# Nanobody design against a DUF192 domain-containing protein

The starting design was a 122-residue nanobody (VHH), modelled against a loop-rich face of a DUF192 domain-containing protein from Alphaproteobacteria. Every structure and binding outcome described here was computed, not measured.

Target sequence: MRKFFLPMPVLLLVMALWTGDAVAQGAASFERSGLIIETAQGQQHRFDVEMAVTPAQQAQGLMFRQQMAPEAGMLFLYDRPQGVAMWMKNTLIPLDMFFIDAKGRITGIEERTVPFSTQTIESPGLASAVLELNAGTAERLGIRVGDRLVHPAFR

Starting design: EVQLLESGGGEVQPGGSLRLSCAASGFTFSNYDMSWYRQAPGKQREWVSTINPFGMTGYAESVKGRFTISRDNAKNTLYLQMSSLRAEDTAVYYCAKDNSLGTRTGKPKLSWGQGTLVTVKP

The predicted pose of the binder on its target:
Amino acid sequence: MRKFFLPMPVLLLVMALWTGDAVAQGAASFERSGLIIETAQGQQHRFDVEMAVTPAQQAQGLMFRQQMAPEAGMLFLYDRPQGVAMWMKNTLIPLDMFFIDAKGRITGIEERTVPFSTQTIESPGLASAVLELNAGTAERLGIRVGDRLVHPAFR
Amino acid sequence: EVQLLESGGGEVQPGGSLRLSCAASGFTFSNYDMSWYRQAPGKQREWVSTINPFGMTGYAESVKGRFTISRDNAKNTLYLQMSSLRAEDTAVYYCAKDNSLGTRTGKPKLSWGQGTLVTVKP
């Protein structure tokens, strides 16, 4: 990837961070964690997800990723159930978004999100997490509202 | 003061073309994601297209392949080239500045222009 941001003196680099919504390629780092989606029919699908738990991680999300392995994803984990809004700002790959309640149940799915869209995608009520996977995963694996995430973050 | 002034709307026949412009002032234009939205009569405002400071673009499925977003940072101007226009493209088109500070989550914080009307005649 060619970074077009003009090289600046150290002082101006600090000012660039201060002046802009322009963010150099993602600076946040993410811990990885295993996650299983268990369907109502008893099928189990394993993923290796990055955890977005801090505000900085959640702000970054999957922005600027050029691709993601089929079994990879990101789990946004909130400290309390809340209304959640997501969008595809600076997100290059299409995604399936899953809204998750405190018990790990999928309460809503937005499939095949549109790269760069600034249309808001809101949770269908209070969510404790959002899971993002590659677009088409829910259809391919038969994942539906009501299916359960198996992960230490949920009981 | 953020000011966004759209122009270039008008009446056009089906299959025709229009080019919309949005003159921007009151901020460093080149630093911000810029978007077009539209609102048809009786409908909610919907996203059409976005271009970021790096020139990366995205389009709603309904316009992909027919509309092209671009920006001229030297002129502080956002453009939307519309071609193969259809009756369902009739709407007020809005320029929007994204104030959301590089965030993926939360509600978008957008500044809006006044809009320019595009009418595709039956």

Numbering runs sequentially along each chain, with no antibody scheme. Residues belong to the binder unless marked as the target's.

CDR3 lay along target A85 to K89, with backbone hydrogen bonds from T103, R104 and G106. Salt bridges joined R104 to target E132, R107's predecessor K107 to target E122, and both D33 and D98 to target K89. CDR2 met target F64, N90 and F116, while framework residues Y37 and W47 held the target loop from V114 to Q119.

## CDR2 and the middle of CDR3

Trial 1 made T50Q+M56K+T103Q+R104F. In CDR2, T50 had grazed target F116 and T118, and M56 had rested against target F64 and F116. T103 and R104 had both contacted target A59 and W87, with R104 also reaching target M63 and E132. The binder carrying these mutations was predicted to bind far more weakly than the starting design. It could not be placed reliably on the target. Losing the salt bridge or putting lysine against aromatic rings could have been responsible, but neither was tested alone.

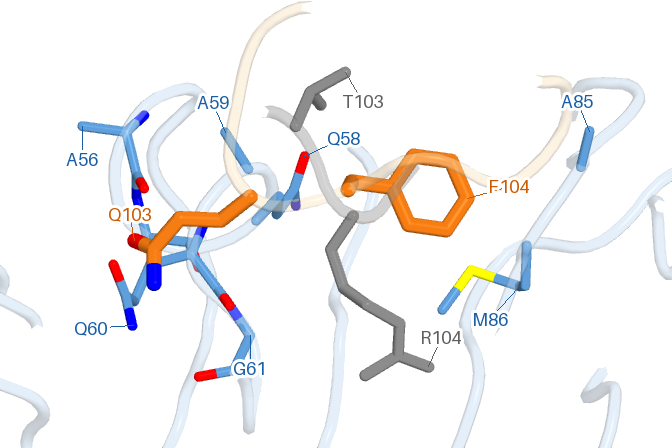
R104F and T103Q overlaid on the earlier pose near target A59 and M86, with old side chains gray, new ones orange and target residues blue. Each close-up shows one of several predicted models, with close polar atoms joined by dashes; some don't hold up in repeat predictions, and the text doesn't count them.

Trial 2 made G58N+R104Y. G58, in CDR2, had brushed target P115 and F116, while R104 had lain against target M63 and paired with target E132. Binding was expected to be far weaker than the running best's. No dependable pose emerged. Tyrosine, like phenylalanine, lacks arginine's positive charge, which suggested that the salt bridge mattered, although both aromatic replacements came with other mutations.

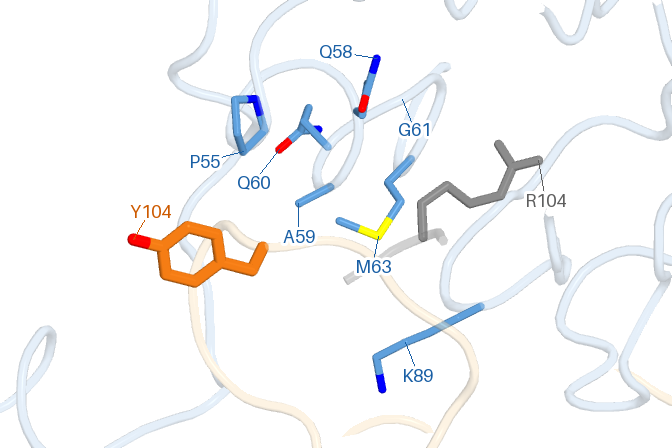
R104Y overlaid on the earlier pose near target Q58, A59 and M63.

Trial 3 made M56R+T105D. Both old residues had sat on hydrophobic surfaces, M56 on target F64 and F116, and T105 on target F76 and M86. When assessed, the binder fell far below the running best in predicted binding. Its position on the target was uncertain. Charged groups are costly to pull out of water, and neither patch offered an opposite charge, which probably made them a poor fit.

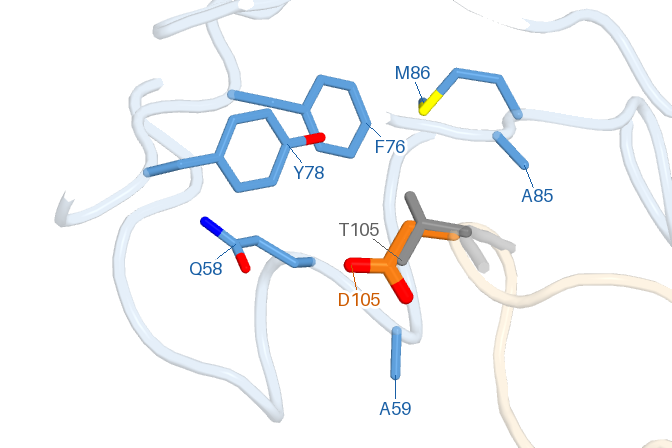
T105D beside target F76, Y78 and M86.

Trial 4 made N99K+L101K, at CDR3 positions that had no lasting contact with the target. This binder was predicted to underperform the running best by a wide margin. It had no reliable pose, and the old contacts did not explain the drop. Repulsion from target K89 or a change in loop shape were possible causes.

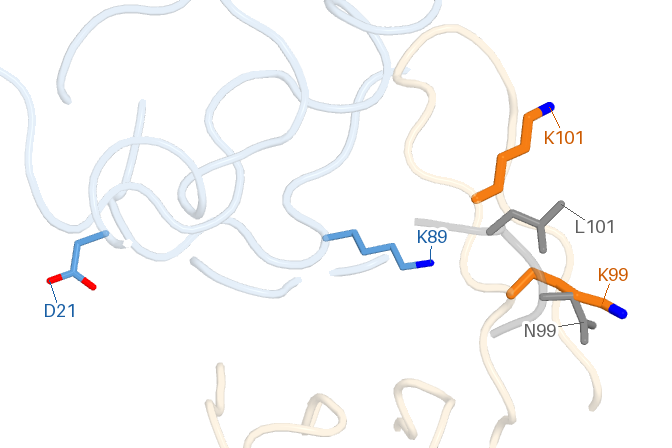
N99K and L101K with target D21 and K89.

## The far side of CDR3 and its surroundings

Trial 5 made T105V+K107R. T105 had touched target F76 and M86, and K107 had paired with target E122. Binding was expected to be stronger than the running best's, and both mutations were carried forward. V105 lay against target Q58 and M86 and R107 kept the salt bridge, although W47 lost its hydrogen bond to target T118. Valine replaces threonine's hydroxyl with a methyl and may have suited the nonpolar surface, while arginine can engage a carboxylate more broadly than lysine. Either could have supplied the gain.

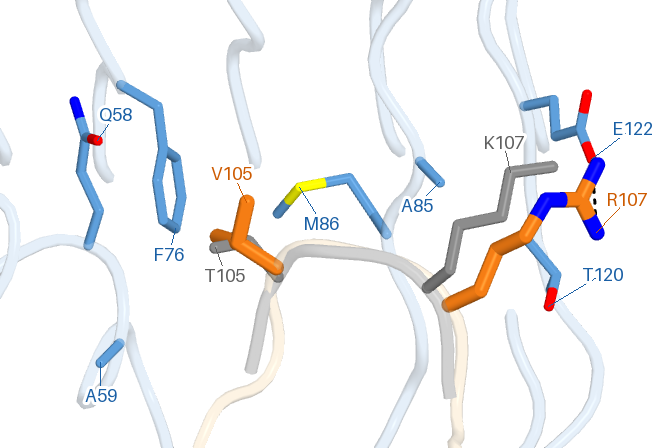
T105V and K107R with target Q58, F76, M86 and E122.

Trial 6 made N52Q+R107N. N52, in CDR2, had hydrogen-bonded to target N90, and R107 had paired with target E122. On assessment, predicted binding was far poorer than the running best's. The complex could not be modelled with confidence. Neutral asparagine could not keep the salt bridge, and the longer glutamine may have misaligned the hydrogen bond.

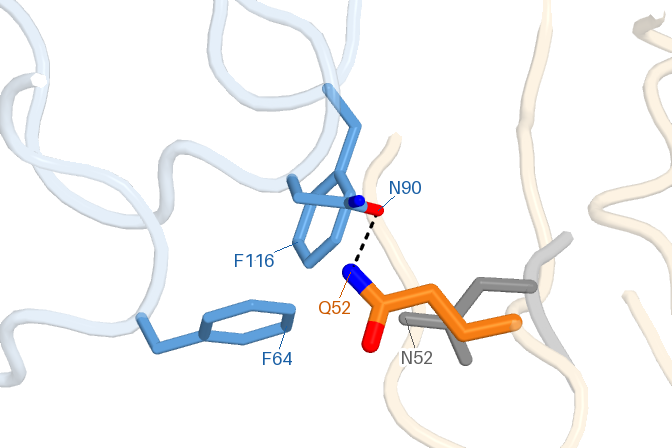
N52Q near target F64, N90 and F116.

Trial 7 made S35G+L110F. S35, in CDR1, had only brushed target T118, and L110, late in CDR3, had made no steady contact. The binder carrying this pair was predicted to outperform the running best and replaced it. G35 had no lasting contact, whereas F110 rested against target T118. The ring plausibly extended the interface beside the framework contacts, though its effect was not separated from the glycine's.

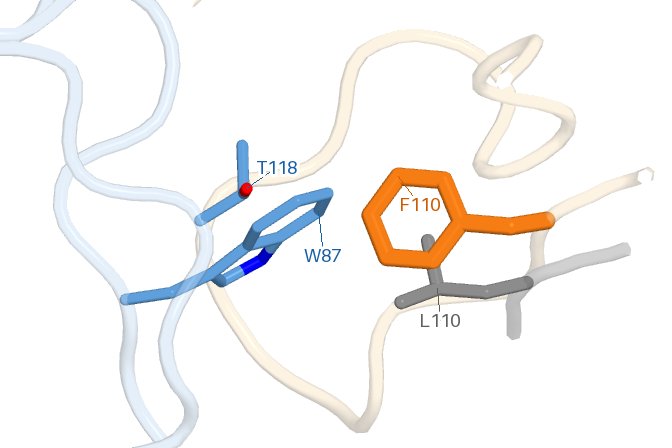
L110F beside target W87 and T118.

## The CDR3 turn and neighboring CDR2

Trial 8 made L101P+G102F. L101 had no steady partner, and G102 had skimmed target A59, M63 and K89. Expected binding was on par with the running best's, so the pair was not kept. P101 grazed target K89, and F102 settled against target Q60, M63 and F64. However, T50 lost a hydrogen bond to the backbone of target F116, and target W87 lost its packing with D98 and a backbone hydrogen bond with R104. The gains and losses may have cancelled.

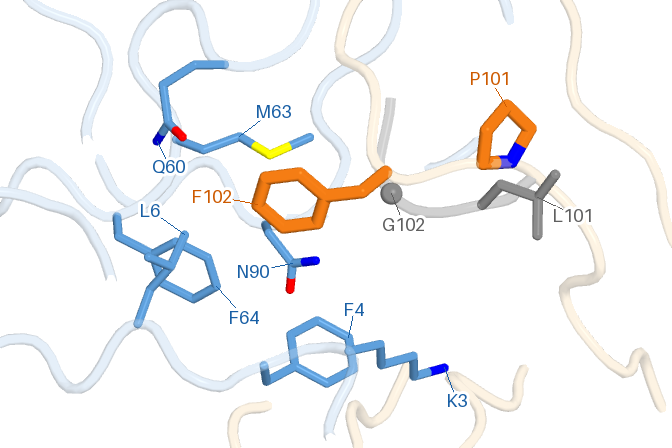
G102F and L101P with target Q60, M63 and F64.

Trial 9 made S100D+G102I. S100 had rested on target W87, and G102 had lightly touched target A59, M63 and K89. In the prediction, the binder underperformed the running best. D100 stayed on target W87 and added a backbone hydrogen bond to target K89, while I102 made the same faint contacts as glycine. These contacts did not explain the decline.

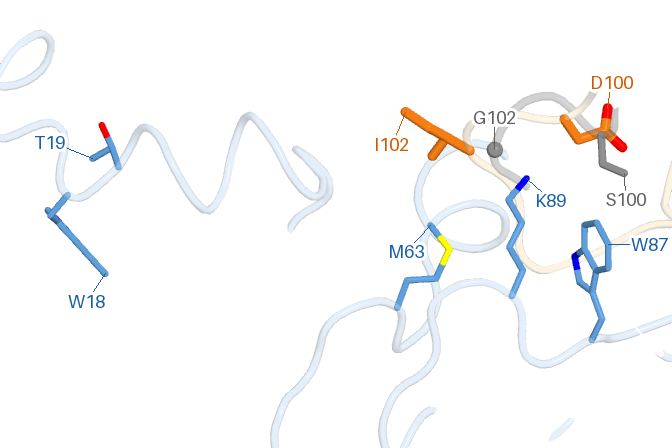
G102I and S100D with target M63, W87 and K89.

Trial 10 made T50P+L101I. T50 had hydrogen-bonded to the backbone of target F116, while L101 had no stable contact. This binder was predicted to bind far less well than the running best. No trustworthy pose was found. Proline lacks threonine's hydroxyl and may have distorted the strand leading into CDR2, though a contribution from isoleucine could not be excluded.

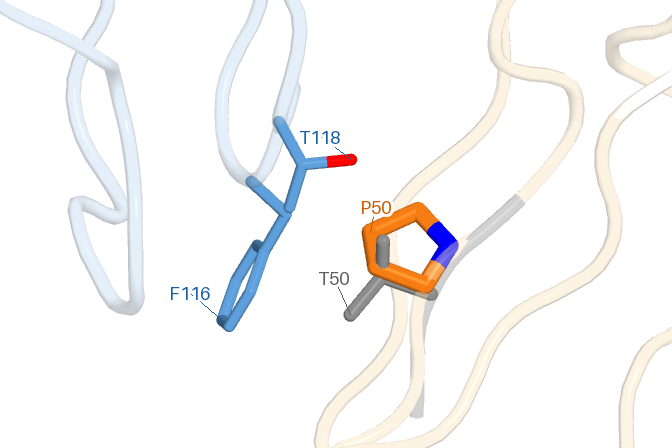
T50P overlaid on the earlier pose beside target F116 and T118.

Trial 11 made P53I+F54R+N99D+G102F. P53 and N99 had no steady contacts, F54 had leaned on target F64, and G102 had skimmed target A59, M63 and K89. Binding was expected to be stronger than the running best's, and all four mutations were carried forward. R54 stayed against target F64, I53 and D99 found no steady partners, and F102 brushed glycine's former neighbors plus target N90. D33 lost its hydrogen bond to target N90, and D98 and R104 lost the same contacts as in trial 8. The contacts did not account for the gain, which may have come from loop shape or charge distribution.

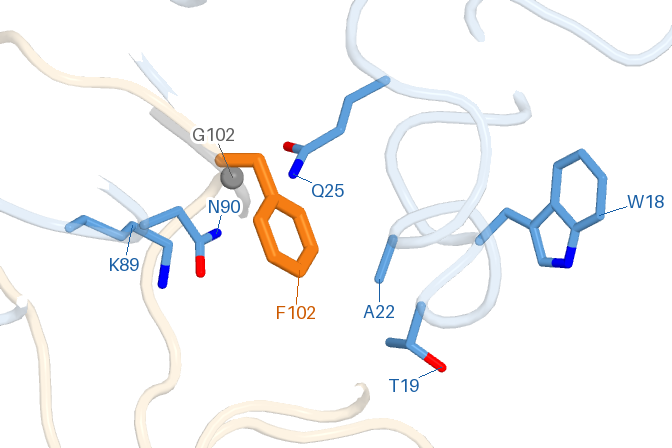
G102F with target residues including K89 and N90.

Trial 12 made G35S+L101P, restoring the original serine. G35 had no steady contact, and L101 by then grazed target W87 and K89. Once assessed, the binder surpassed the running best in predicted binding and took its place. S35 brushed target T118 and P101 brushed target K89, while T50 lost its hydrogen bond to target F116. Proline may have stiffened CDR3 in a useful shape, but it was not isolated here or in trial 8. The result also suggested that glycine was not needed at position 35.

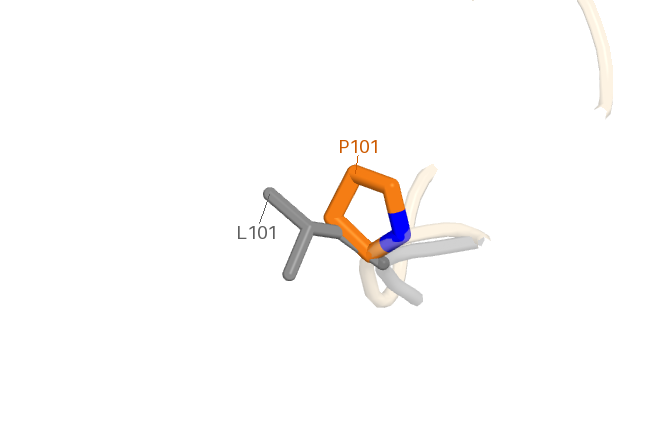
L101P, with no target residue close enough to be drawn.

## Around target W87 and T118

Trial 13 made T103W+F110Y. T103 had touched target A59 and made a backbone hydrogen bond to target W87, and F110 had rested on target T118. The binder carrying these mutations was predicted to fall far short of the running best. W103 kept threonine's contacts, and Y110 hydrogen-bonded to target T118. Elsewhere, D33 lost its salt bridge to target K89, W47 lost a regained hydrogen bond to target T118, and F102 left target F64, which it had reached in the running best. The added bulk may have shifted the interface, or Y110 may have competed with W47.

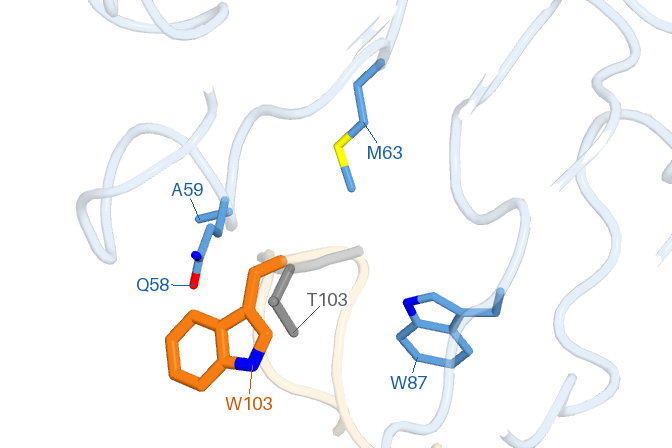
T103W among target Q58, A59, M63 and W87.

Trial 14 made R54F+S100N+P101W+V105T. R54 had contacted target F64, S100 target W87, and V105 target Q58, F76 and M86, while P101 had grazed target K89. Binding was expected to be weaker than the running best's. The new residues kept those partners, except that T105 missed target Q58. R107 lost its packing against target E122, while R104 gained packing on target A59 and F110 on target W87. The decline fitted a preference for P101 and V105 without establishing either.

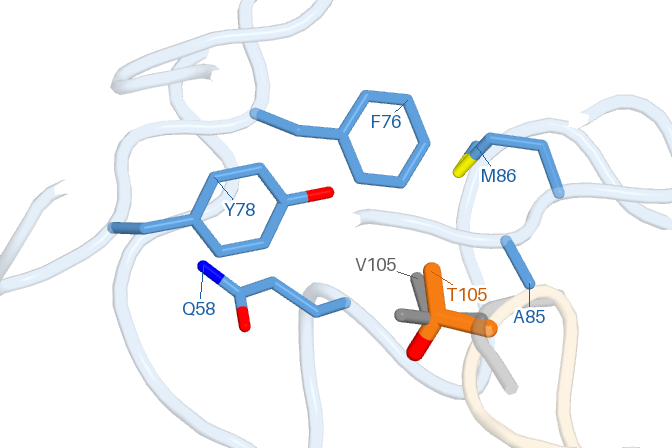
V105T beside target Q58, F76 and M86.

Trial 15 made D33A+S35R in CDR1. D33 had formed a salt bridge with target K89, and S35 had lightly touched target T118. The assessed binder was predicted to trail far behind the running best. Its placement was unresolved. Removing an acid and adding a bulky base probably made this surface less hospitable to the target's lysine.

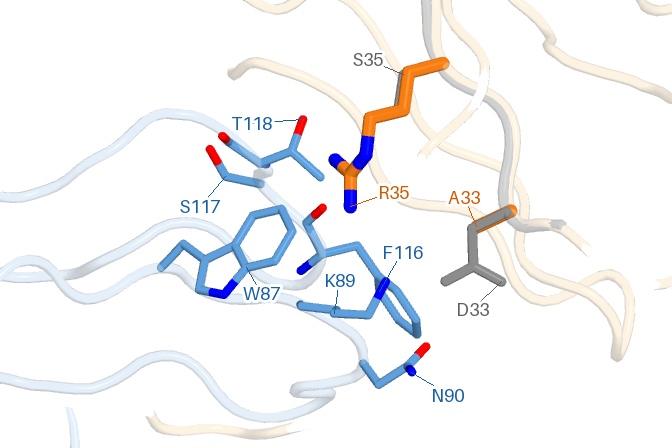
S35R and D33A overlaid on the earlier pose near target W87, K89 and T118.

Trial 16 made T57M+G106V. T57, in CDR2, had brushed target F116, and G106 had shared a backbone hydrogen bond with target A85. This binder was predicted to bind far more weakly than the running best. M57 still only grazed target F116, while V106 kept the bond and pressed against target A85, M86, W87 and T120. However, V105 lost target Q58 and F76, and W47 lost its hydrogen bond to target T118. A side chain at position 106 may have wedged the loop out of place.

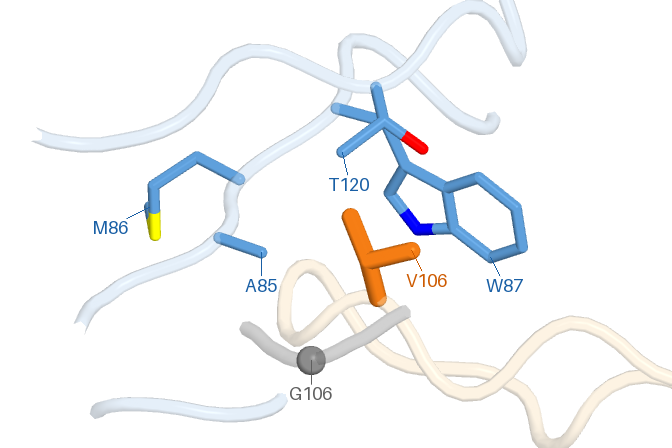
G106V beside target A85, M86, W87 and T120.

## The whole interface

The best design overall came from trial 12 and was predicted to bind far better than the starting design. It carried P53I+F54R+N99D+L101P+G102F+T105V+K107R+L110F.

Final design: EVQLLESGGGEVQPGGSLRLSCAASGFTFSNYDMSWYRQAPGKQREWVSTINIRGMTGYAESVKGRFTISRDNAKNTLYLQMSSLRAEDTAVYYCAKDDSPFTRVGRPKFSWGQGTLVTVKP

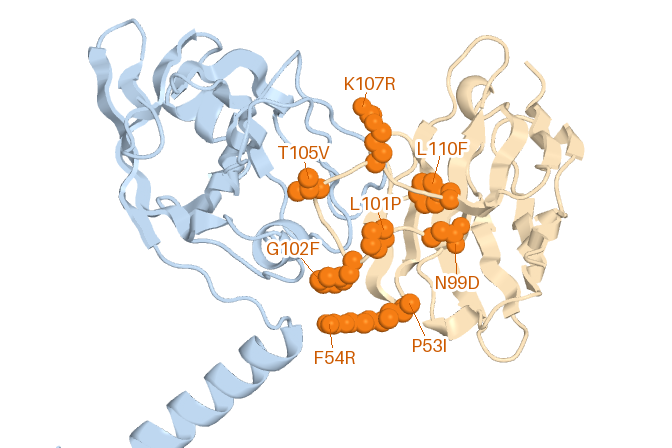
The final complex, with the target pale blue, the binder pale orange and side chains that differ from the start as orange spheres.

The predictions favored a CDR3 whose backbone lay close along target A85 to W87, with compact T103 and G106. Around it they favored complementary charges: D33 and D98 for target K89, R104 for target E132, and a basic residue at 107 for target E122. Nonpolar side chains suited positions 56 (target F64 and F116), 102 (target M63 and F64), 105 (target F76 and M86) and 110 (target T118). N52 supplied a hydrogen bond to target N90, and Y37 and W47, which were never varied, held the loop around target T118.

The predictions disfavored designs that removed salt bridges, put charge at 56 or 105, added lysines at 99 and 101, placed proline at 50, or enlarged 103 or 106. Because mutations always came in groups, each preference remained an inference. Extra contacts at a mutated position were not enough to improve predicted binding, so each change was best judged across the whole interface.